Q: The target is a PadR family transcriptional regulator from Bacillota, possibly one domain of a longer protein. PadR proteins are DNA-binding regulators of transcription. The binder is a 70-residue minibinder. These are the two sequences.
Target: MENNLQKHIPLTETMFLVLFTMLEENYGYKVSQDVEEITNGRIILGPGTLYGAINNLNKKGWIKLVNKDNSGKKVYIATDIGRELVSLEIKRMRNLVLKGEKKVKKEEDYE
Starting binder: MSPAARERRSQRSLELMEFIIDEMRDIERAPGGLSPRDRRLLRQGGRHLARLFARADPDTRRRVRAYLAQ

Co-folded model of the target and the binder:
Amino acid sequence: MENNLQKHIPLTETMFLVLFTMLEENYGYKVSQDVEEITNGRIILGPGTLYGAINNLNKKGWIKLVNKDNSGKKVYIATDIGRELVSLEIKRMRNLVLKGEKKVKKEEDYE
Amino acid sequence: MSPAARERRSQRSLELMEFIIDEMRDIERAPGGLSPRDRRLLRQGGRHLARLFARADPDTRRRVRAYLAQ
Repeated sequence: MENNLQKHIPLTETMFLVLFTMLEENYGYKVSQDVEEITNGRIILGPGTLYGAINNLNKKGWIKLVNKDNSGKKVYIATDIGRELVSLEIKRMRNLVLKGEKKVKKEEDYE
Repeated sequence: MSPAARERRSQRSLELMEFIIDEMRDIERAPGGLSPRDRRLLRQGGRHLARLFARADPDTRRRVRAYLAQ
């Protein structure tokens, strides 16, 4: 399973962040808010961009719709595959950070 | 474009516009009133919706209007 999923790595930043915010149940408005908070305001996902990301993740089977809201609100959660992809992407990024820190000699750069 | 492909494009456009409307409603329902961030998101959604609506066929426009009236 891990070897097959490696072909999807790296994830785009938007796809990673949206998928990450759905490791627990989440919905469009809150996902946008969470992404903005995680990125300290750098990424603000409008509804159209968010639709594209959610639709893509759903078609790939990385998230699934959870019918829990009687008001009609669509709630999503990462599938097992989606969770593994988040883990693989984190591992990839951690390895690059470790190598990058060894190459960069200025300690101020990581602050 | 084939009639089937045209029909699928119209359905996707309708779904996207309904999604935008739902998200704007969720922003408006958020507790604590509208923050400046919320207002920006509403403006972005509104502009996107208006552009999609302007390019939509008449049947799709009627369906979106009905959805907005809910």
How does the starting design sit on the target?

A: The model doesn't settle on a position it can trust, so no contact can be named for any binder residue yet. The binder's sequence can still be read. Helix 1 carries a mix of greasy and charged residues, including L16, F19, I20, E23, D26 and I27. A loop around A30 leads into helix 2, which holds R37, R40, L41 and G45. Everything here, structures and outcomes alike, is computed; nobody has measured binding.

Q: Trial 1 is D26E, on the binder's helix 1. Briefly: D26E and binding?

A: What D26 touches in the parent sequence can't be read. No effect is predicted, so the parent sequence stays as it is. The new pose is just as uncertain. Both side chains are negatively charged and differ by one carbon in length, which probably explains why so little changes.

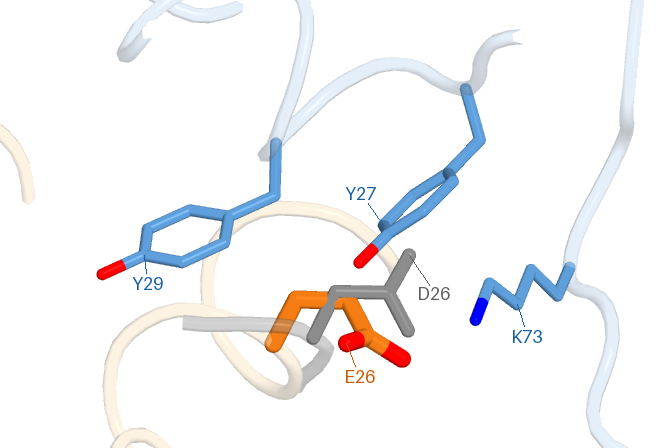
D26E in close-up, with the old side chain in gray, the new one in orange and the target's Y27, Y29 and K73 in blue. The close-ups each come from a single predicted structure, whose polar contacts are dashed; only those that persist from model to model count as bonds in the text.

Q: Trial 2 joins F19I+E23D+R37I, the first two on helix 1 and the third on helix 2. Is this a favourable change for binding the target?

A: The old contacts of all three are unknown. The prediction is unfavourable, and the parent sequence is kept. The new pose is no clearer, so contacts can't explain the drop. The trio removes an aromatic ring, shortens an acid and deletes a positive charge, and nothing here says which of these matters.

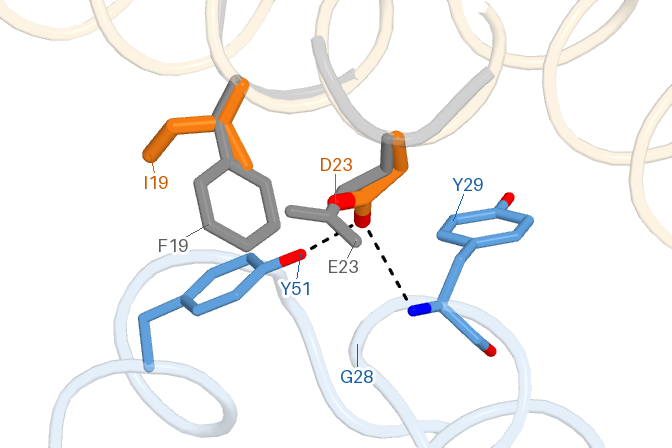
F19I and E23D in close-up, the old binder laid onto the new pose, with the target's G28, Y29 and Y51.

Q: Trial 3 is F19D+R37H+L41M, with L41 also on helix 2. Does this variant still hold onto the target as well as before?

A: The parent sequence again offers no reliable contacts at these positions. The variant is predicted to hold on less well, and it is set aside. Its own contacts are equally unreadable. F19D puts a charge where a greasy ring was, a plausible source of trouble, but the other two replacements could share the blame.

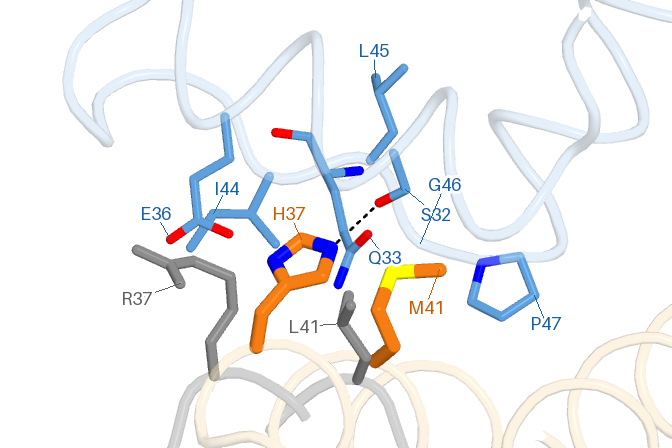
R37H and L41M in close-up, with the target's S32, Q33, E36, I44, L45, G46 and P47.

Q: Trial 4 is R40K alone, on helix 2. I only have budget for variants that improve binding. Does it qualify?

A: R40 has no contact that can be trusted. The replacement doesn't qualify, because predicted binding is flat, and the parent sequence is unchanged. K40 shows nothing firm either. Arginine and lysine are both long and positively charged, so a small effect is unsurprising.

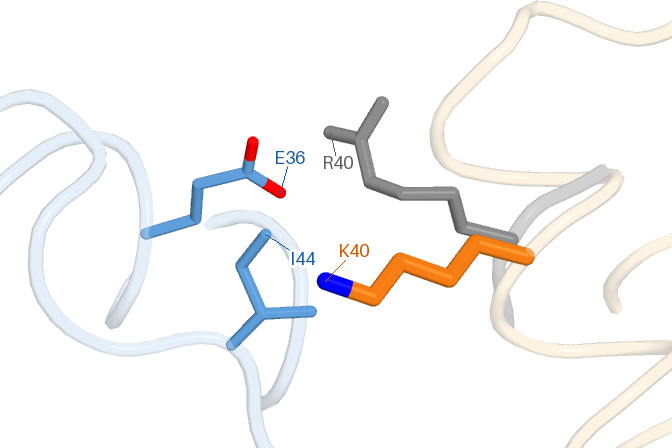
R40K in close-up, with the target's E36 and I44.

Q: Trial 5 is F19M+I20V+G45H, two neighbours on helix 1 and a glycine on helix 2. Briefly: these three and binding?

A: None of the old residues has a readable contact. The prediction is that the set impairs binding, so the parent sequence stays. The new pose is no more certain. F19M keeps a greasy side chain but loses the ring, and the trial can't separate that from the changes at I20 and G45.

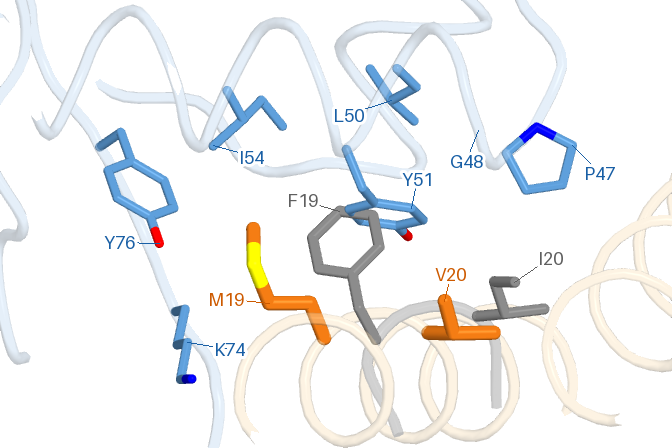
F19M and I20V in close-up, with the target's P47, G48, L50, Y51, I54, K74 and Y76.

Q: Trial 6 is L16M+I27L+R40E, with L16 and I27 on helix 1. Is it favourable for binding the target?

A: What these residues touch beforehand is unclear. The combination is predicted to be unfavourable and is dropped. No dependable contacts appear afterwards. The first two replacements swap one greasy side chain for another, while R40E reverses a charge. That makes R40E a reasonable suspect, though an unproven one.

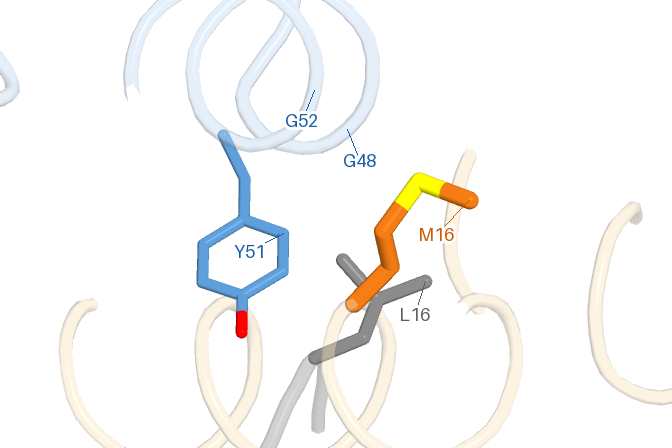
L16M in close-up, with the target's G48, Y51 and G52.

Q: Trial 7 is F19T+D26I+L41S. Does the variant still hold onto the target as well as before?

A: The parent's contacts here remain unknown. No: the variant is expected to hold on less well, and the parent sequence carries on. The new model doesn't show why. Two greasy residues become small and polar while an acid becomes greasy, so polarity changes at all three places at once.

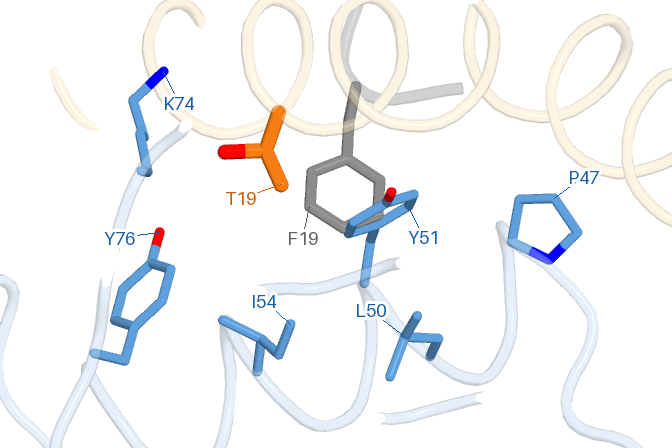
F19T in close-up, with the target's P47, L50, Y51, I54, K74 and Y76.

Q: Trial 8 is F19K+E23Y+G45A. Does it qualify for a budget that covers only improvements?

A: There are no trustworthy old contacts to compare. It doesn't qualify; binding is predicted to go down, and the parent sequence is kept. The new contacts are uncertain too. Because the tyrosine at 23 arrives together with a lysine at 19, this says little about an aromatic residue at 23 by itself.

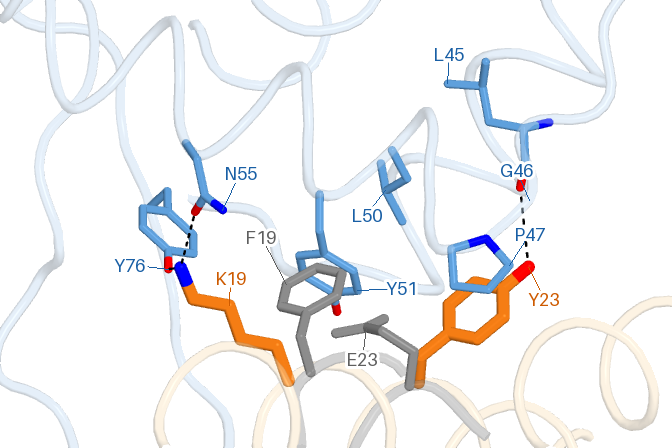
F19K and E23Y in close-up, with the target's L45, G46, P47, L50, Y51, N55 and Y76.

Q: Trial 9 tests position 23 alone, with E23R. Briefly: E23R and binding?

A: E23's contacts can't be read at this stage. The replacement is predicted to impair binding, and the parent sequence stands. R23 has no dependable contact either. As this is a single change, the loss belongs to it, and a positive charge seems not to suit this spot.

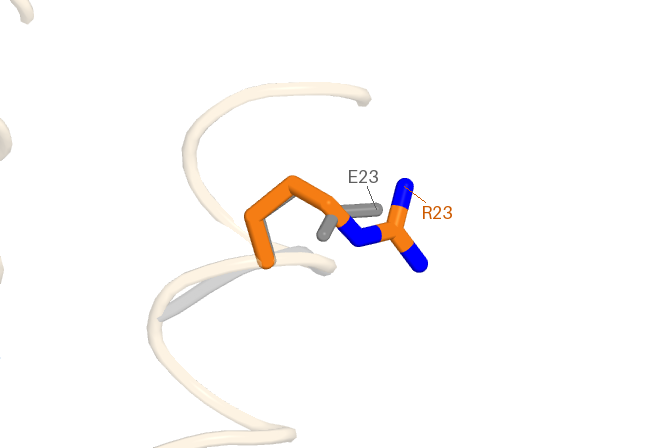
E23R in close-up, the old binder laid onto the new pose, with no target residue near enough to be drawn.

Q: Trial 10 is E15D+R40V+L41I, one replacement on helix 1 and two on helix 2. Is it a favourable change?

A: The old side chains have no readable contacts. The prediction is neutral, neither favourable nor harmful, so the parent sequence doesn't change. Some contacts can now be made out: I41 rests against the target's I44 and P47, D15 just grazes its Y51, and V40 has no lasting partner. Greasy I41 suits greasy neighbours, but so would the leucine it replaces, which may be why nothing is gained.

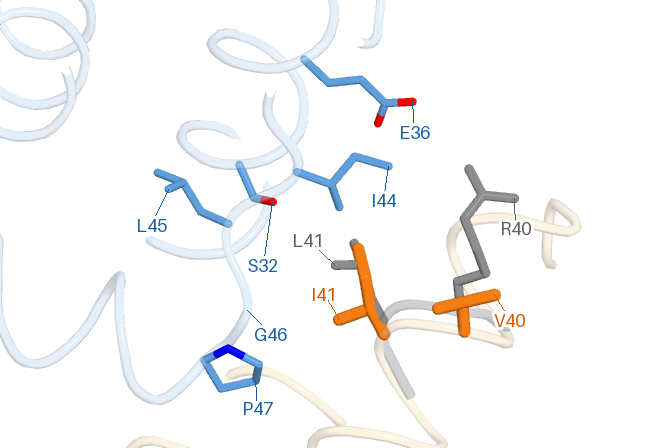
R40V and L41I in close-up, with the target's S32, E36, I44, L45, G46 and P47.

Q: Trial 11 is L16K, a greasy residue on helix 1 exchanged for a charged one. Does the variant hold onto the target as well as before?

A: L16's own contacts are unknown. Yes, and the prediction is that it holds on better, so L16K is carried forward and the parent sequence now has K16. The lysine lies against the target's Y51. A likely reason is that its long chain can cover the aromatic ring while its charge stays in water.

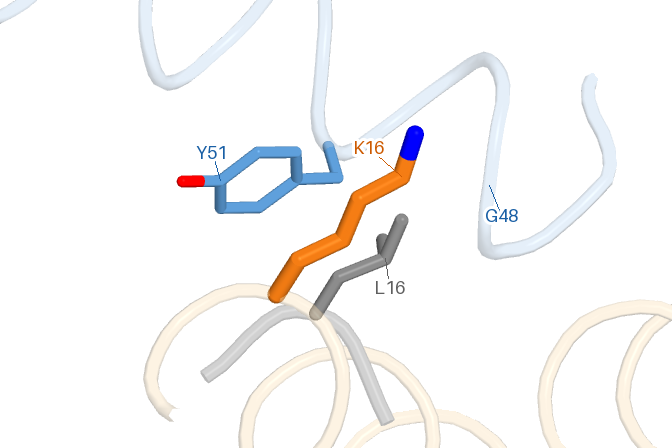
L16K in close-up, with the target's G48 and Y51.

Q: Trial 12 returns to position 23 with E23F, now beside K16. Does it qualify as an improvement?

A: The parent's pose can now be read. E23 touches the target's G28 and P47, and its side chain hydrogen-bonds to the backbone of Y29. The replacement qualifies: binding is predicted to go up by a large margin, and E23F joins the parent sequence. F23 gives up that hydrogen bond but lies against G28, Y29, S32, P47 and L50. Nearby, the binder's F19 gains contact with G28 and P47, and D26 shifts from K73 towards Y27. I20 loses G48, and A30 loses Y29. The likely gain is a greasy ring covering a largely greasy patch.

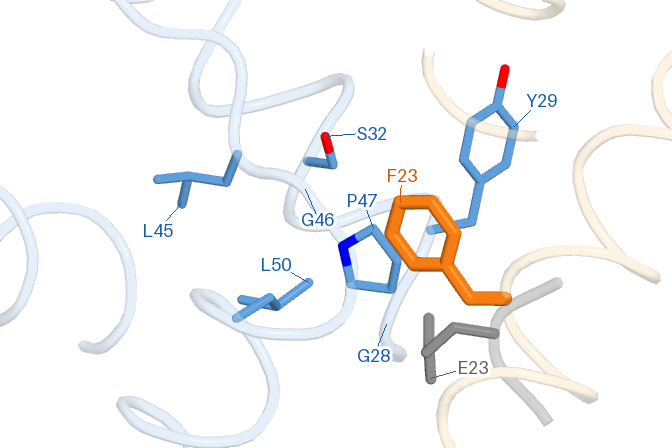
E23F in close-up, with the target's G28, Y29, S32, L45, G46, P47 and L50.

Q: Trial 13 is R37L, on helix 2. Briefly: R37L and binding?

A: R37 forms a salt bridge with the target's E36, hydrogen-bonds to Y29, and also lies against E36 and I44. No effect is predicted, and the parent sequence keeps R37. L37 still covers E36 and I44 but loses both polar links. Elsewhere K16 gains G48 while F19 loses G28. Perhaps leucine's greasy contact makes up for the lost charge pairing.

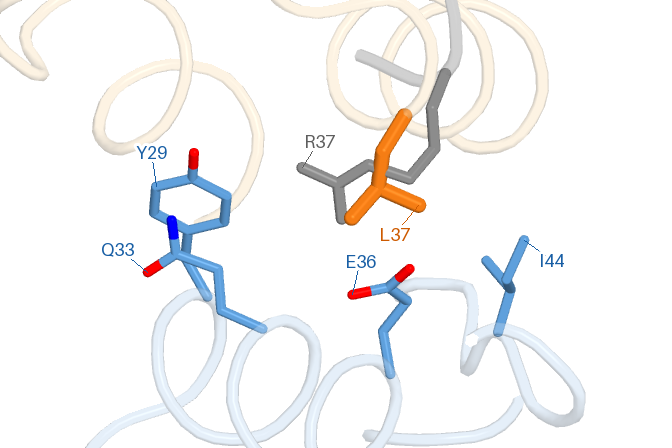
R37L in close-up, with the target's Y29, Q33, E36 and I44.

Q: Trial 14 is R12E+A30Q+H48L, spread over helix 1, the loop and helix 2. Is this a favourable change for binding the target?

A: All three old residues sit at the edge of the contact: R12 by the target's Y51 and K59, A30 by Y29, and H48 by G48. The prediction is favourable, and all three replacements enter the parent sequence. E12 now forms a salt bridge with K59, where R12 had placed one positive charge near another. Q30 hydrogen-bonds to Y29 and Q33 and rests on Y29, while L48 still only brushes G48. The first two look like the more likely contributors, but no trial separates them.

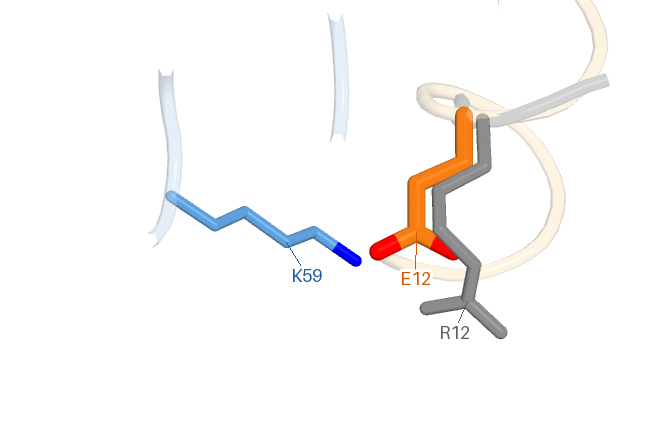
R12E in close-up, with the target's K59.

Q: Trial 15 is F19L, this time with nothing else changed. Does the variant still hold onto the target as well as before?

A: F19 nestles among the target's G28, P47, L50, Y51 and I54. The variant is predicted to hold on less well, so F19 stays in the parent sequence. L19 keeps only Y51. The backbone of E12 gains a hydrogen bond to Y51 and D22 now leans on K73, but neither appears to compensate. Leucine is greasy too, so what seems to be missing is the size and flat ring of phenylalanine.

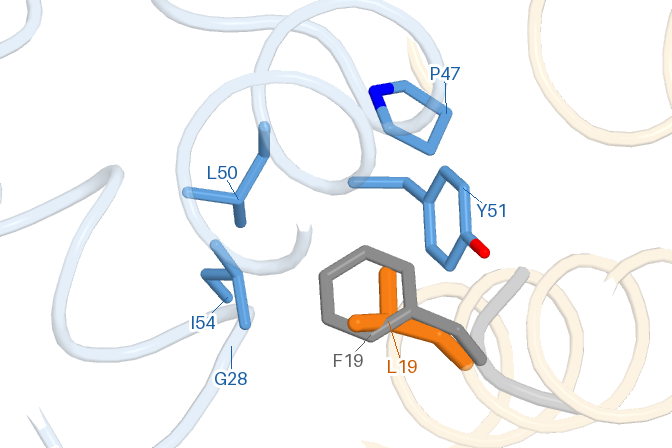
F19L in close-up, with the target's G28, P47, L50, Y51 and I54.

Q: Trial 16 is F19K+I20M+Q44H, with Q44 on helix 2. Does it qualify?

A: F19 holds the same greasy pocket as before, while I20 lightly meets the target's P47 and Q44 lightly meets G46 and P47. It doesn't qualify; binding is predicted to fall by a large margin, and the parent sequence is kept. The model no longer gives a position it can trust, so no new contacts can be listed. A charged lysine in place of F19's ring is the likeliest cause, though the other two changes may add to it.

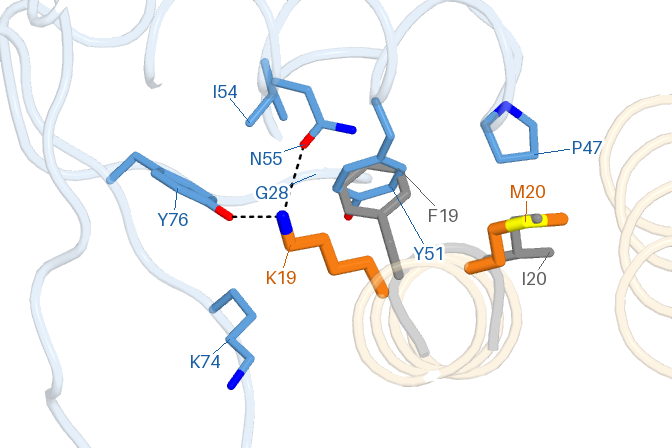
F19K and I20M in close-up, with the target's G28, P47, Y51, I54, N55, K74 and Y76.

Q: Which design is the overall best, and how does it sit?

A: It is the parent sequence as it stands after trial 14, with R12E, L16K, E23F, A30Q and H48L. It is predicted to bind far better than the starting design, and its modelled position is now a confident one.
Final binder: MSPAARERRSQESLEKMEFIIDFMRDIERQPGGLSPRDRRLLRQGGRLLARLFARADPDTRRRVRAYLAQ

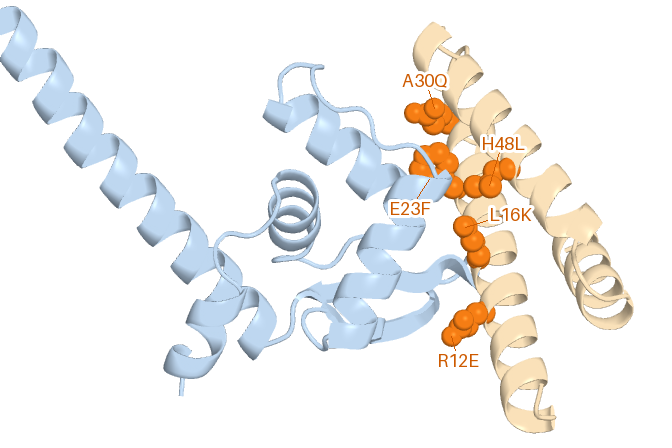
The whole final complex, with the target in pale blue, the binder in pale orange and the side chains that differ from the start as orange spheres.

Q: What does this target want from a binder?

A: The predictions favor a greasy, aromatic centre on helix 1. F19 and F23 together cover the target's G28, Y29, S32, P47, L50, Y51 and I54. At 19, every replacement tried scores as a loss, but only F19L was tested alone. At 23, phenylalanine is strongly favored and arginine disfavored; tyrosine was never tested alone.

Around that centre, the predictions favor side chains matched to their neighbours. K16 lies along Y51, and E12 pairs with K59. D26 pairs with K73 and touches Y27 and Y29, and glutamate looks equally acceptable there. Q30 bonds to Y29 and Q33, though its benefit can't be separated from that of E12 and L48.

Helix 2 offers support. L41 rests on I44, and D38 hydrogen-bonds to Y29. R37 pairs with E36, yet leucine is predicted to do as well there. R40 tolerates lysine.

What to avoid, on these predictions, is trimming or charging position 19, or placing a positive charge at 23. The losses involving I20, I27, Q44 and G45 all came in combinations, so those positions remain open questions.